The target is the large subunit of a terminase, the enzyme that packages viral DNA into a capsid; the sequence here may cover just one domain. The site on it combines helices, short strands and loops, and the binder is a nanobody.

Target sequence: MNEWLDDVDIARYEDLYKTNPRRARIVCDGDWGVAEGLVFDNFEVKEFDWLKVFKRTQEKAHGSDFGFTHDPTTLISTVVDIKNKELWIYDEHYEKGMLTDEIYQMYVDKGYKDALIVADSAEKRLIAEIKRKGIPNIKPSIKGQGSIMQGVQFIQGFKIYVHPTCVHTIEELNTYTFDQDKEGNWLNQPIDRNNHLLDGLRYSLERFHLPHKQTKTNVRKNISTIKSMGL

Starting nanobody: QGQLVESGGGLVQPGGSLRLSCADAGDLFSFHFMAWYRQAPGKERELVARISNRGKTKYADFVKGRFTISRDNAKSTLYLQMNSLKPEDTAMYYCARLFRVSENTWLPYWGQGTRVTVSA

Co-folded model of the target and the binder:
């Protein structure tokens, strides 16, 4: 039974928004027929043991978006269950004004020194610097026309569970909407705001639905080199 | 830091009008669903009206066209225009920001409330 989990989840979420910590759960009836326009609407805030989920799935994904003065630098960490179509978001970082050394140290402090981290390809120099400092498996996201919506549509096929400690991710999930025309119709394009963690999530999941950057030619070239060495 | 601060309550005679305001200190006001709740002494807090991030409105049955919820996203302010007030409308009125935490579950974040008293 997850009774304590539900109460704790609500209290943590309400504490972030400076609500009364003893506010009772109130079910607001969604049947009031109001379209939300949320890009990701299939999510649930709940406590969970991410190690238990990871033992079953053996898949984790880490994504980062980089900012400084006006936008945060972010990290989002997810256990991925492709078979059951579940994403279990268990950790986040959200901070403005981070210098390169601080980003490196944040990855180390979280235990992600050797993790695959996919980060915003607009910052390839920053990625290279972080790699040299000791994050060997950080790499840039894939660029391409329509890649935003391809990644969005991939994520929309999942149920998202988000740990209540991921308070900035919860805020983004609640505010990340499709763009609107001047008549108020939802466009098939998300807003370019409220997306710093969710962009990281999208980057982190590219390997599950986009072509691998290695080609058959590169693979054959590597095999040929090994054979020529008598290995 | 999105505190909600209500104002505009007071004492009014039956049939009178009041306009409640709710200032949202946060910078994401335009993206949230908002609502007004009320609580009479000894009663449970009840939804009065809600307005979506797109401006679509819905009202509790007891409103019967007397109240109008609206929002001004440029000023980050929510309003409740209350007309044809009745003694039964006497309550603390609370502004709320609504957060979806699952398919069917929304949590309100309330302000401090503003008192409305309707009496002769």
């Amino acid at each position: 039974m997850n009774e304590w989990l539900d109460d704790v989840d609500i209290a943590r979420y309400e504490d972030l928004y400076k609500t009364n910590p003893r506010r009772a759960r109130i079910v607001c009836d969604g049947d009031w027929g109001v379209a939300e326009g949320l890009v990701f609407d299939n999510f649930e805030v709940k406590e969970f043991d991410w190690l238990k989920v990871f033992k079953r799935t053996q898949e984790k994904a880490h994504g980062s978006d980089f900012g400084f003065t006006h936008d945060p630098t972010t990290l989002i960490s997810t256990v991925v269950d492709i078979k059951n179509k579940e994403l279990w978001i268990y950790d986040e970082h959200y901070e403005k004004g981070m210098l390169t050394d601080e980003i490196y140290q944040m990855y180390v402090d979280k235990g992600y020194k050797d993790a695959l981290i996919v980060a915003d390809s607009a910052e390839k120099r920053l990625i290279a610097e972080i790699k040299r400092k000791g994050i060997p498996n950080i790499k840039p996201s894939i660029k391409g026309q329509g890649s935003i919506m391809q990644g969005v549509q991939f994520i929309q096929g999942f149920k998202i569970y988000v740990h209540p400690t991921c308070v900035h991710t919860i805020e983004e999930l609640n505010t990340y909407t499709f763009d609107q025309d001047k008549e108020g119709n939802w466009l098939n394009q998300p807003i370019d705001r409220n997306n710093h963690l969710l962009d990281g999530l999208r980057y982190s999941l590219e390997r599950f639905h986009l072509p691998h950057k290695q080609t058959k030619t590169n693979v054959r070239k590597n095999i040929s080199t090994i054979k020529s060495m008598g290995l | 830091q999105g505190q909600l601060v209500e104002s505009g309550g007071g004492l009014v005679q039956p049939g009178g009008s009041l306009r409640l305001s709710c200032a949202d200190a946060g910078d994401l006001f335009s993206f949230h669903f908002m609502a007004w709740y009320r609580q009479a002494p000894g009663k449970e807090r009840e939804l009065v009206a809600r307005i979506s991030n797109r401006g679509k409105t819905k009202y509790a049955d007891f409103v019967k066209g007397r109240f109008t919820i609206s929002r001004d996203n440029a000023k980050s302010t929510l309003y409740l225009q209350m007309n044809s007030l009745k003694p039964e409308d006497t309550a603390m009125y609370y502004c709320a920001r609504l957060f979806r935490v699952s398919e069917n579950t929304w949590l309100p974040y309330w302000g401090q409330g503003t008192r409305v008293t309707v009496s002769a």

Residues are numbered sequentially along each chain, not by an antibody scheme. Every structure and every effect on binding described here is a computer prediction rather than a measurement. Each variant is made from, and compared with, the best design so far, called the baseline.

## His32Tyr

Is the His32Tyr variant expected to keep, gain or lose binding to the target? It is likely to gain binding, and it becomes the baseline.

In CDR1, histidine donates or accepts a hydrogen bond at target Glu171 and rests against target Thr175. Tyrosine keeps these interactions, while binder Trp106 loses touch with target Glu36. The larger ring may fit the surface better, but the contacts alone do not explain the gain.

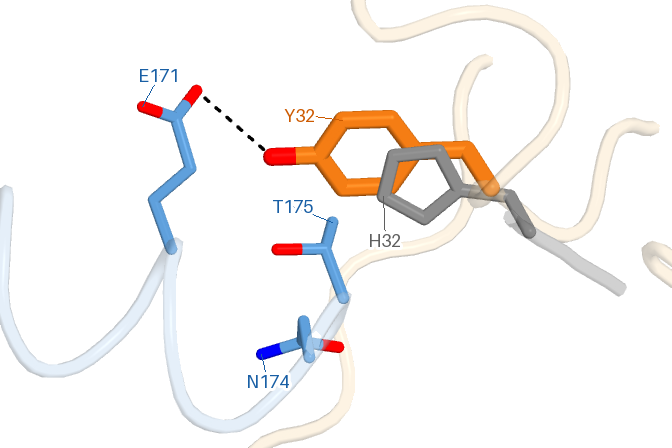
His32Tyr, with the old side chain in gray, the new one in orange, and target Glu171, Asn174 and Thr175 in blue. These views use one predicted model apiece and draw its polar contacts as dashes; the discussion ignores those that don't recur across predictions.

## Arg54Phe

For binding to the target, is Arg54Phe an upgrade or a downgrade? It is a predicted downgrade, so arginine stays.

This CDR2 arginine lies against target Glu36 and Trp186 and hydrogen-bonds to the backbone of target Gly184. Phenylalanine touches target Trp186 and Gln180, but its ring cannot make that bond, which may be the cost. A new salt bridge from binder Lys56 to target Glu36 does not rescue the variant.

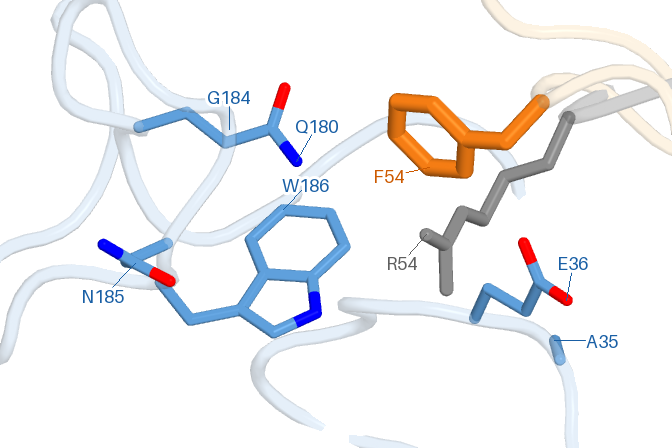
Arg54Phe beside target Glu36, Gln180, Gly184 and Trp186.

## Phe99Ile

How would you characterise the impact of Phe99Ile on the bound state? The modelled bound state is greatly stabilised, and the replacement is carried forward.

Either side chain at this CDR3 position meets target Tyr13, so the differences lie elsewhere. Binder Tyr32 trades its hydrogen bond to target Glu171 for contact with target Asn174. Binder Leu107 reaches target Ala24 and binder Tyr109 hydrogen-bonds to target Asp9, while some framework contacts disappear. The smaller isoleucine perhaps lets the surrounding loops settle more comfortably.

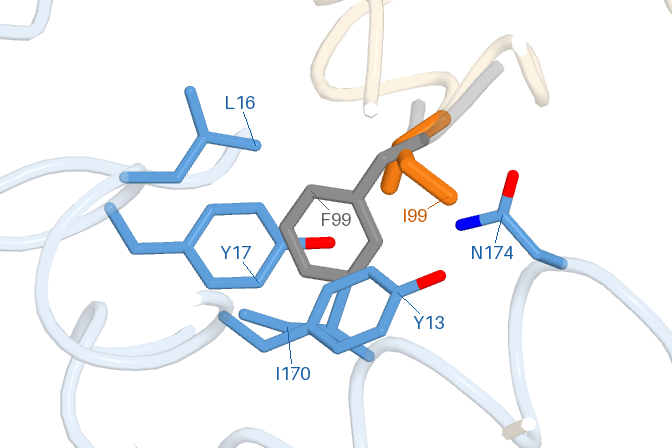
Phe99Ile among target Tyr13, Leu16, Tyr17, Ile170 and Asn174.

## Phe31Leu

Does Phe31Leu compromise recognition of the target? Yes, predicted recognition suffers badly, and the baseline stands.

Leucine touches the same target residues as the CDR1 phenylalanine: Thr175, Ile191 and Arg193. A broad, flat ring plausibly covers this patch more fully than a smaller, branched chain. The variant also loses the salt bridge between binder Lys58 and target Asp29, among other rearrangements.

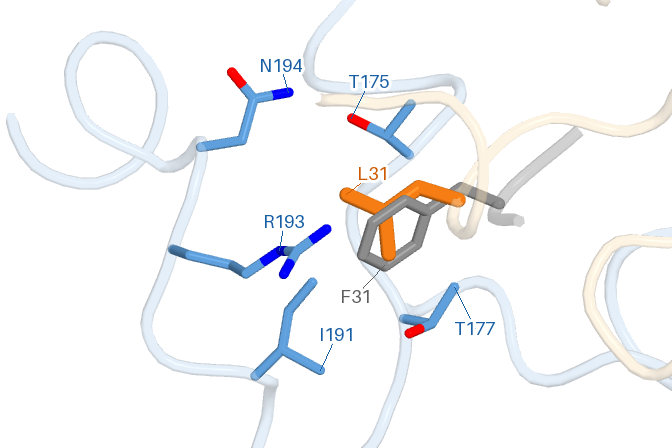
Phe31Leu with target Thr175, Ile191 and Arg193.

## Asn104Ser

Does Asn104Ser weaken binding? No, computed binding looks about the same, and the baseline keeps asparagine.

The CDR3 asparagine only grazes target Val27 and Cys28, whereas serine forms a main-chain hydrogen bond with the backbone of Cys28. Meanwhile, hydrogen bonds from binder Tyr109 to target Asp9 and from binder Trp110 to target Arg12 disappear. The gain and losses may roughly cancel.

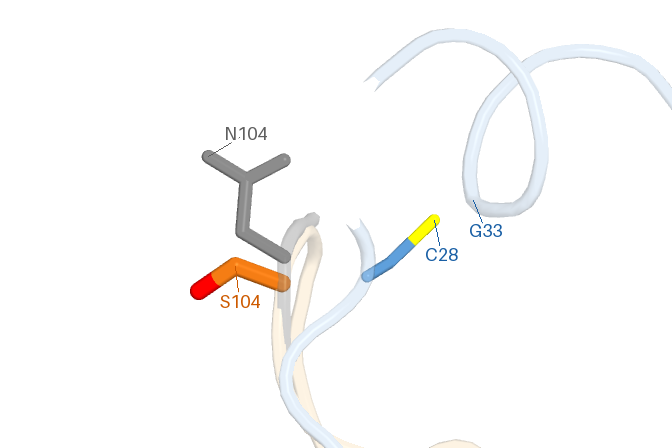
Asn104Ser next to target Cys28 and Gly33.

## Leu98Phe+Thr105Val

Should we expect Leu98Phe+Thr105Val to keep, gain or lose binding? It is likely to lose binding, and neither replacement is kept.

In CDR3, Phe98 retains leucine's contact with target Trp32 and adds target Val27. Binder position 105 stays marginal, brushing target Cys28 instead of Ile26. The nanobody shifts on the site, separating its Ile99 from target Tyr13 and its Lys58 from target Asp29. Extra bulk could drive that shift, but the two replacements cannot be judged separately.

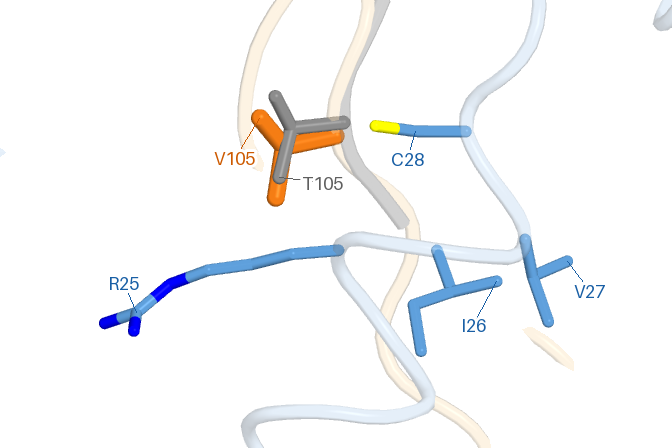
Thr105Val alongside target Arg25, Ile26, Val27 and Cys28.

## Asp27Gln

Is Asp27Gln an upgrade or a downgrade for binding? The prediction is a large downgrade, so aspartate remains.

The backbone of this CDR1 aspartate hydrogen-bonds to target Arg193, while glutamine makes no lasting contact with the target. Because the bond comes from the main chain, the side chain probably acts indirectly, by shaping the loop or offering negative charge near the arginine. Farther away, binder Leu107, Tyr109 and Trp110 also lose contacts.

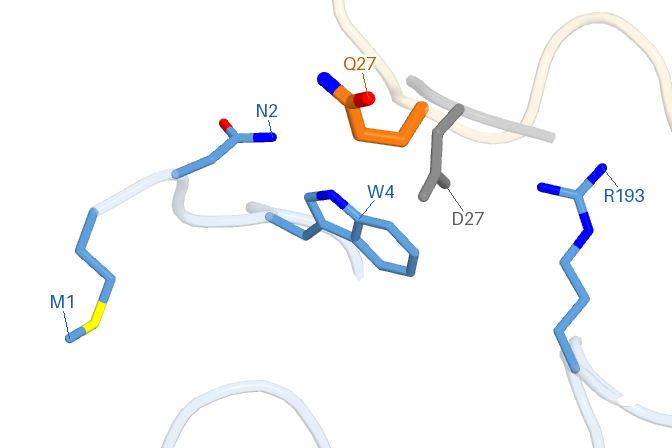
Asp27Gln with target Met1, Asn2, Trp4 and Arg193.

## Phe33Met+Glu103Arg

What does Phe33Met+Glu103Arg do to the bound state? It is predicted to stabilise it, and both replacements join the baseline.

In CDR1, phenylalanine only skims target Trp32 and its neighbours, whereas flexible methionine settles against that tryptophan. In CDR3, glutamate hardly engages the target, but arginine forms a salt bridge with target Asp41 and contacts target Asn42. The bridge from binder Lys58 to target Asp29 is lost. Closer packing and complementary charge are both plausible benefits, and neither replacement can claim the credit alone.

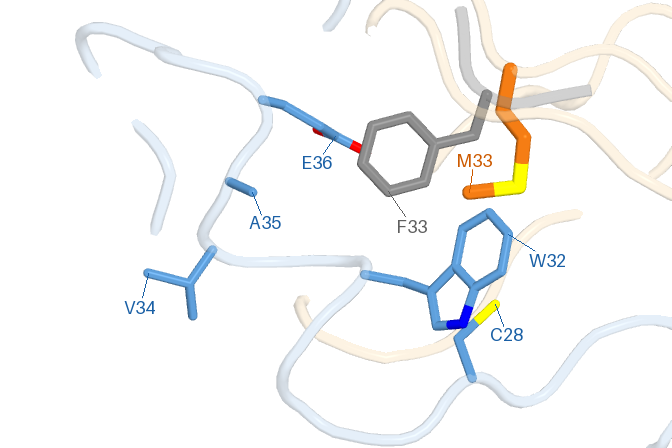
Phe33Met near target Trp32, Val34, Ala35 and Glu36.

## Arg54Ile+Ile99Phe

Does Arg54Ile+Ile99Phe compromise recognition? Yes, modelled recognition is poorer, and the pair is dropped.

Ile54 touches target Trp186 and Glu36 but, like phenylalanine before it, lacks arginine's hydrogen bond to target Gly184. The restored Phe99 meets target Ile170 instead of Tyr13. Earlier variants make both replacements suspect, although their shares of this loss are unknown.

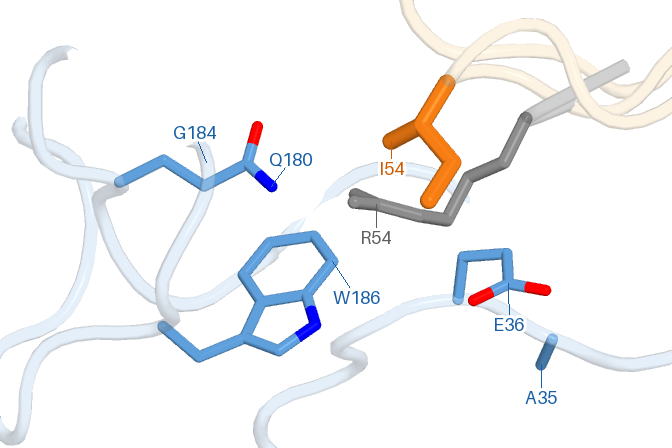
Arg54Ile with target Glu36, Gly184 and Trp186.

## Tyr32Arg+Tyr109Gln

Does Tyr32Arg+Tyr109Gln weaken binding? Yes, it is predicted to, so both tyrosines stay.

Binder Arg32 gains a salt bridge with target Glu171 but gives up tyrosine's packing against target Asn174 and Thr175. Binder Asp27 also loses its bond to target Arg193. Position 109 in CDR3 has no persistent target contact in either this baseline or the variant. That points toward position 32, without excluding an indirect effect of the glutamine.

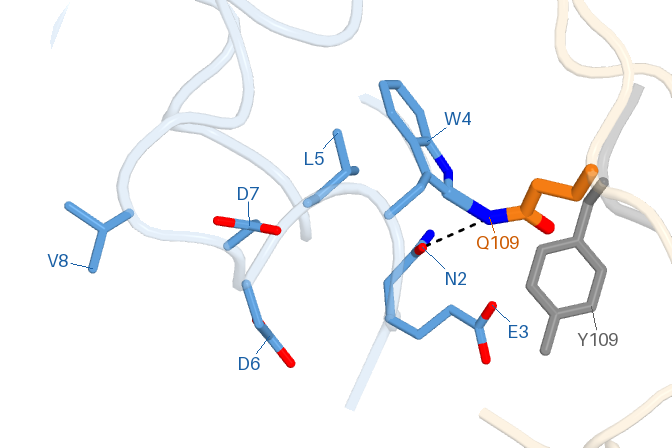
Tyr109Gln and the target stretch from Asn2 to Val8.

## Arg100Gly

Would you expect Arg100Gly to keep, gain or lose binding? It is likely to lose a great deal, and the baseline is unchanged.

This CDR3 arginine lies along target Leu38, Asp41 and Phe43 and hydrogen-bonds to the backbone of Asp41, while its own backbone bonds to target Asn174. With glycine, the nanobody cannot be placed reliably on the target. Removing the side chain probably takes away an anchor and loosens the loop.

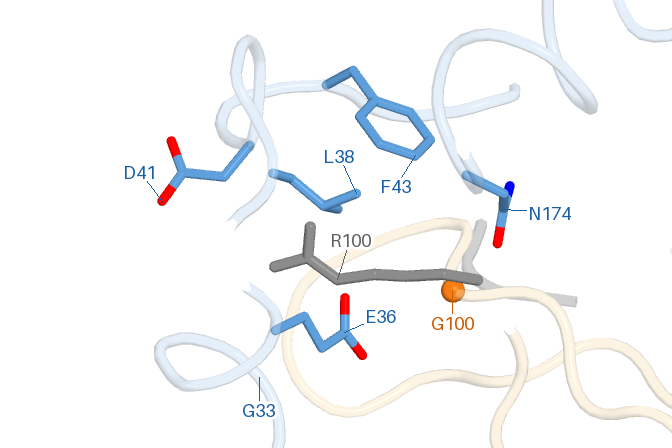
The Arg100Gly variant laid onto the baseline's pose, with target Leu38, Asp41, Phe43 and Asn174.

## Arg100Lys

For binding, is Arg100Lys an upgrade or a downgrade? Neither; it is a predicted sideways move, and arginine is retained.

Lysine preserves the packing against target Leu38, Asp41 and Phe43 and the backbone bond to target Asn174, though not the hydrogen bond to Asp41. Binder Arg103 exchanges its salt bridge for a hydrogen bond to target Asn42. Set beside glycine, this suggests that a long, positive side chain matters more than arginine's particular tip.

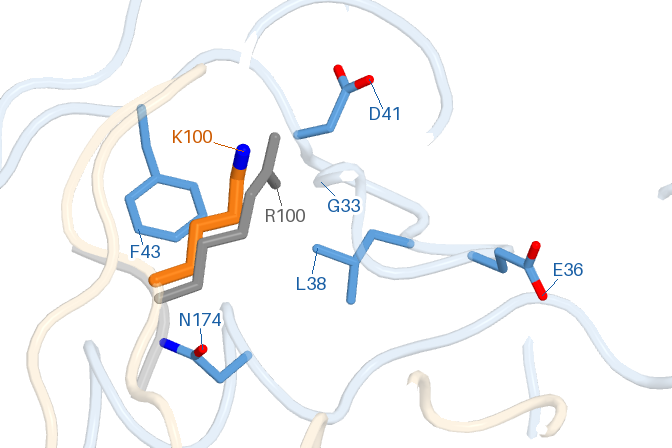
Arg100Lys among target Leu38, Asp41, Phe43 and Asn174.

## Pro108Glu

How does Pro108Glu affect the bound state? The computed bound state is destabilised, so proline stays.

The CDR3 proline makes only glancing contact with target Asn20 and Arg25, and glutamate forms a salt bridge with that arginine. However, binder Asn104 and Trp106 lose their backbone pairing with target Cys28 and Ile26, respectively, and binder Leu98 leaves Ile26. Proline's rigidity may hold the loop in a shape worth more than the added charge pair.

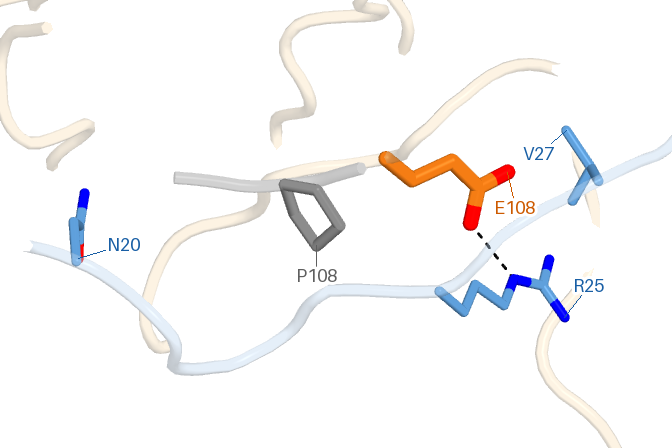
Pro108Glu beside target Asn20, Arg25 and Val27.

## Leu98Ile

Is recognition of the target compromised by Leu98Ile? Yes, according to the prediction, and leucine is kept.

Both isomers rest against target Ile26. With isoleucine, binder Tyr37 leaves that residue and hydrogen-bonds to the backbone of target Ala24, and binder Trp106 loses target Gly33. Branching nearer the backbone may disturb neighbouring packing, though the direct contact offers no explanation.

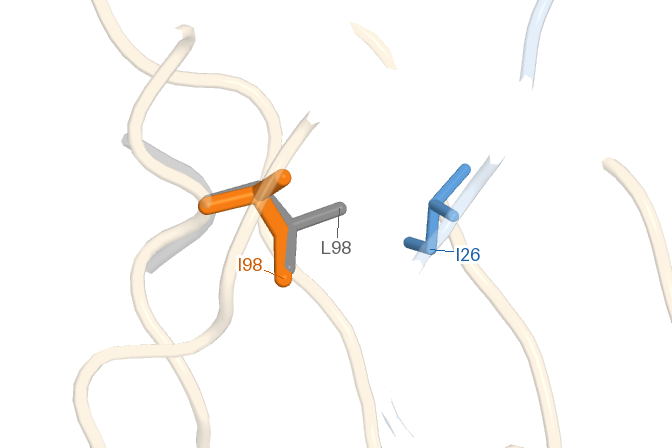
Leu98Ile next to target Ile26.

## Tyr32Ala+Ile99Thr

Does Tyr32Ala+Ile99Thr weaken binding? Yes, predicted binding falls sharply, and neither replacement is adopted.

Binder Ala32 loses tyrosine's hold on target Asn174 and Thr175, while the more polar Thr99 still touches target Tyr13. The nanobody moves, and its Phe31 parts from target Ile191 and Arg193. Losing the tyrosine ring may undermine CDR1 as a whole, but threonine could also contribute.

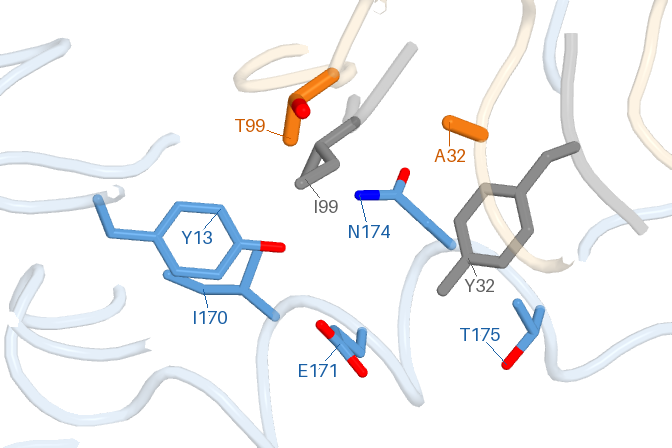
Tyr32Ala+Ile99Thr with target Tyr13, Ile170, Glu171, Asn174 and Thr175.

## Leu28Ile

Is Leu28Ile expected to keep, gain or lose binding? It is likely to lose binding, so the baseline stands.

Either side chain at this CDR1 position lies against target Glu171. Elsewhere, binder Tyr37 moves from target Ile26 to Ala24, and binder Trp110 picks up target Asn20. These changes do not clearly account for the loss.

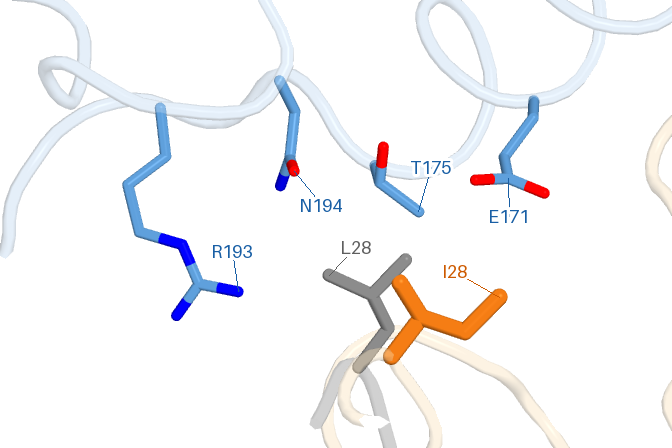
Leu28Ile near target Glu171, Thr175, Arg193 and Asn194.

## What this target wants from a binder

The best design overall is His32Tyr+Phe33Met+Phe99Ile+Glu103Arg. It is predicted to bind far better than the starting nanobody, and its interface is modelled with confidence.

Final sequence: QGQLVESGGGLVQPGGSLRLSCADAGDLFSFYMMAWYRQAPGKERELVARISNRGKTKYADFVKGRFTISRDNAKSTLYLQMNSLKPEDTAMYYCARLIRVSRNTWLPYWGQGTRVTVSA

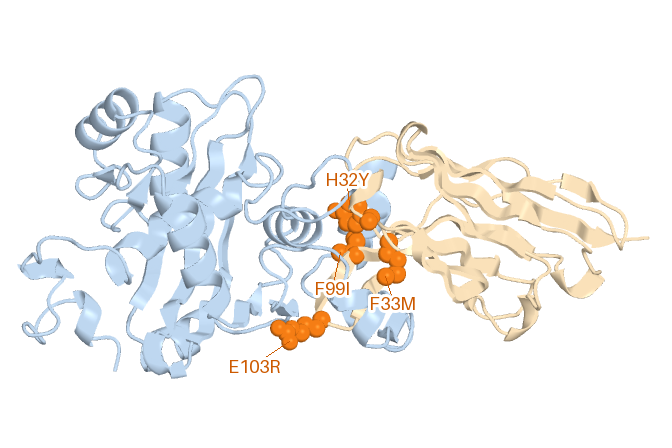
The whole final complex, with the target in pale blue, the binder in pale orange and the side chains that differ from the start as orange spheres.

In CDR1, the predictions favor aromatic rings at positions 31 and 32: phenylalanine over target Thr175, Ile191 and Arg193, and tyrosine against target Asn174 and Thr175. They also favor keeping binder Asp27 and Leu28. In CDR2, Arg54 is preferred to the hydrophobic residues tried, probably because it both lies against target Trp186 and bonds to target Gly184.

In CDR3, they favor leucine at 98, isoleucine over phenylalanine at 99, and a long, positive residue at 100, either arginine or lysine, against target Leu38, Asp41 and Phe43. Binder Arg103 near target Asp41 and binder Met33 on target Trp32 are supported as a pair. The loop's main chain also carries the interface: binder Val101, Asn104 and Trp106 pair with the backbones of target Val45, Cys28 and Ile26, respectively, perhaps helped by binder Pro108.

The predictions argue against shrinking the side chains at binder positions 31 and 100 to leucine and glycine, respectively, against treating leucine and isoleucine as interchangeable, and against adding a salt bridge at the expense of existing packing or backbone pairing.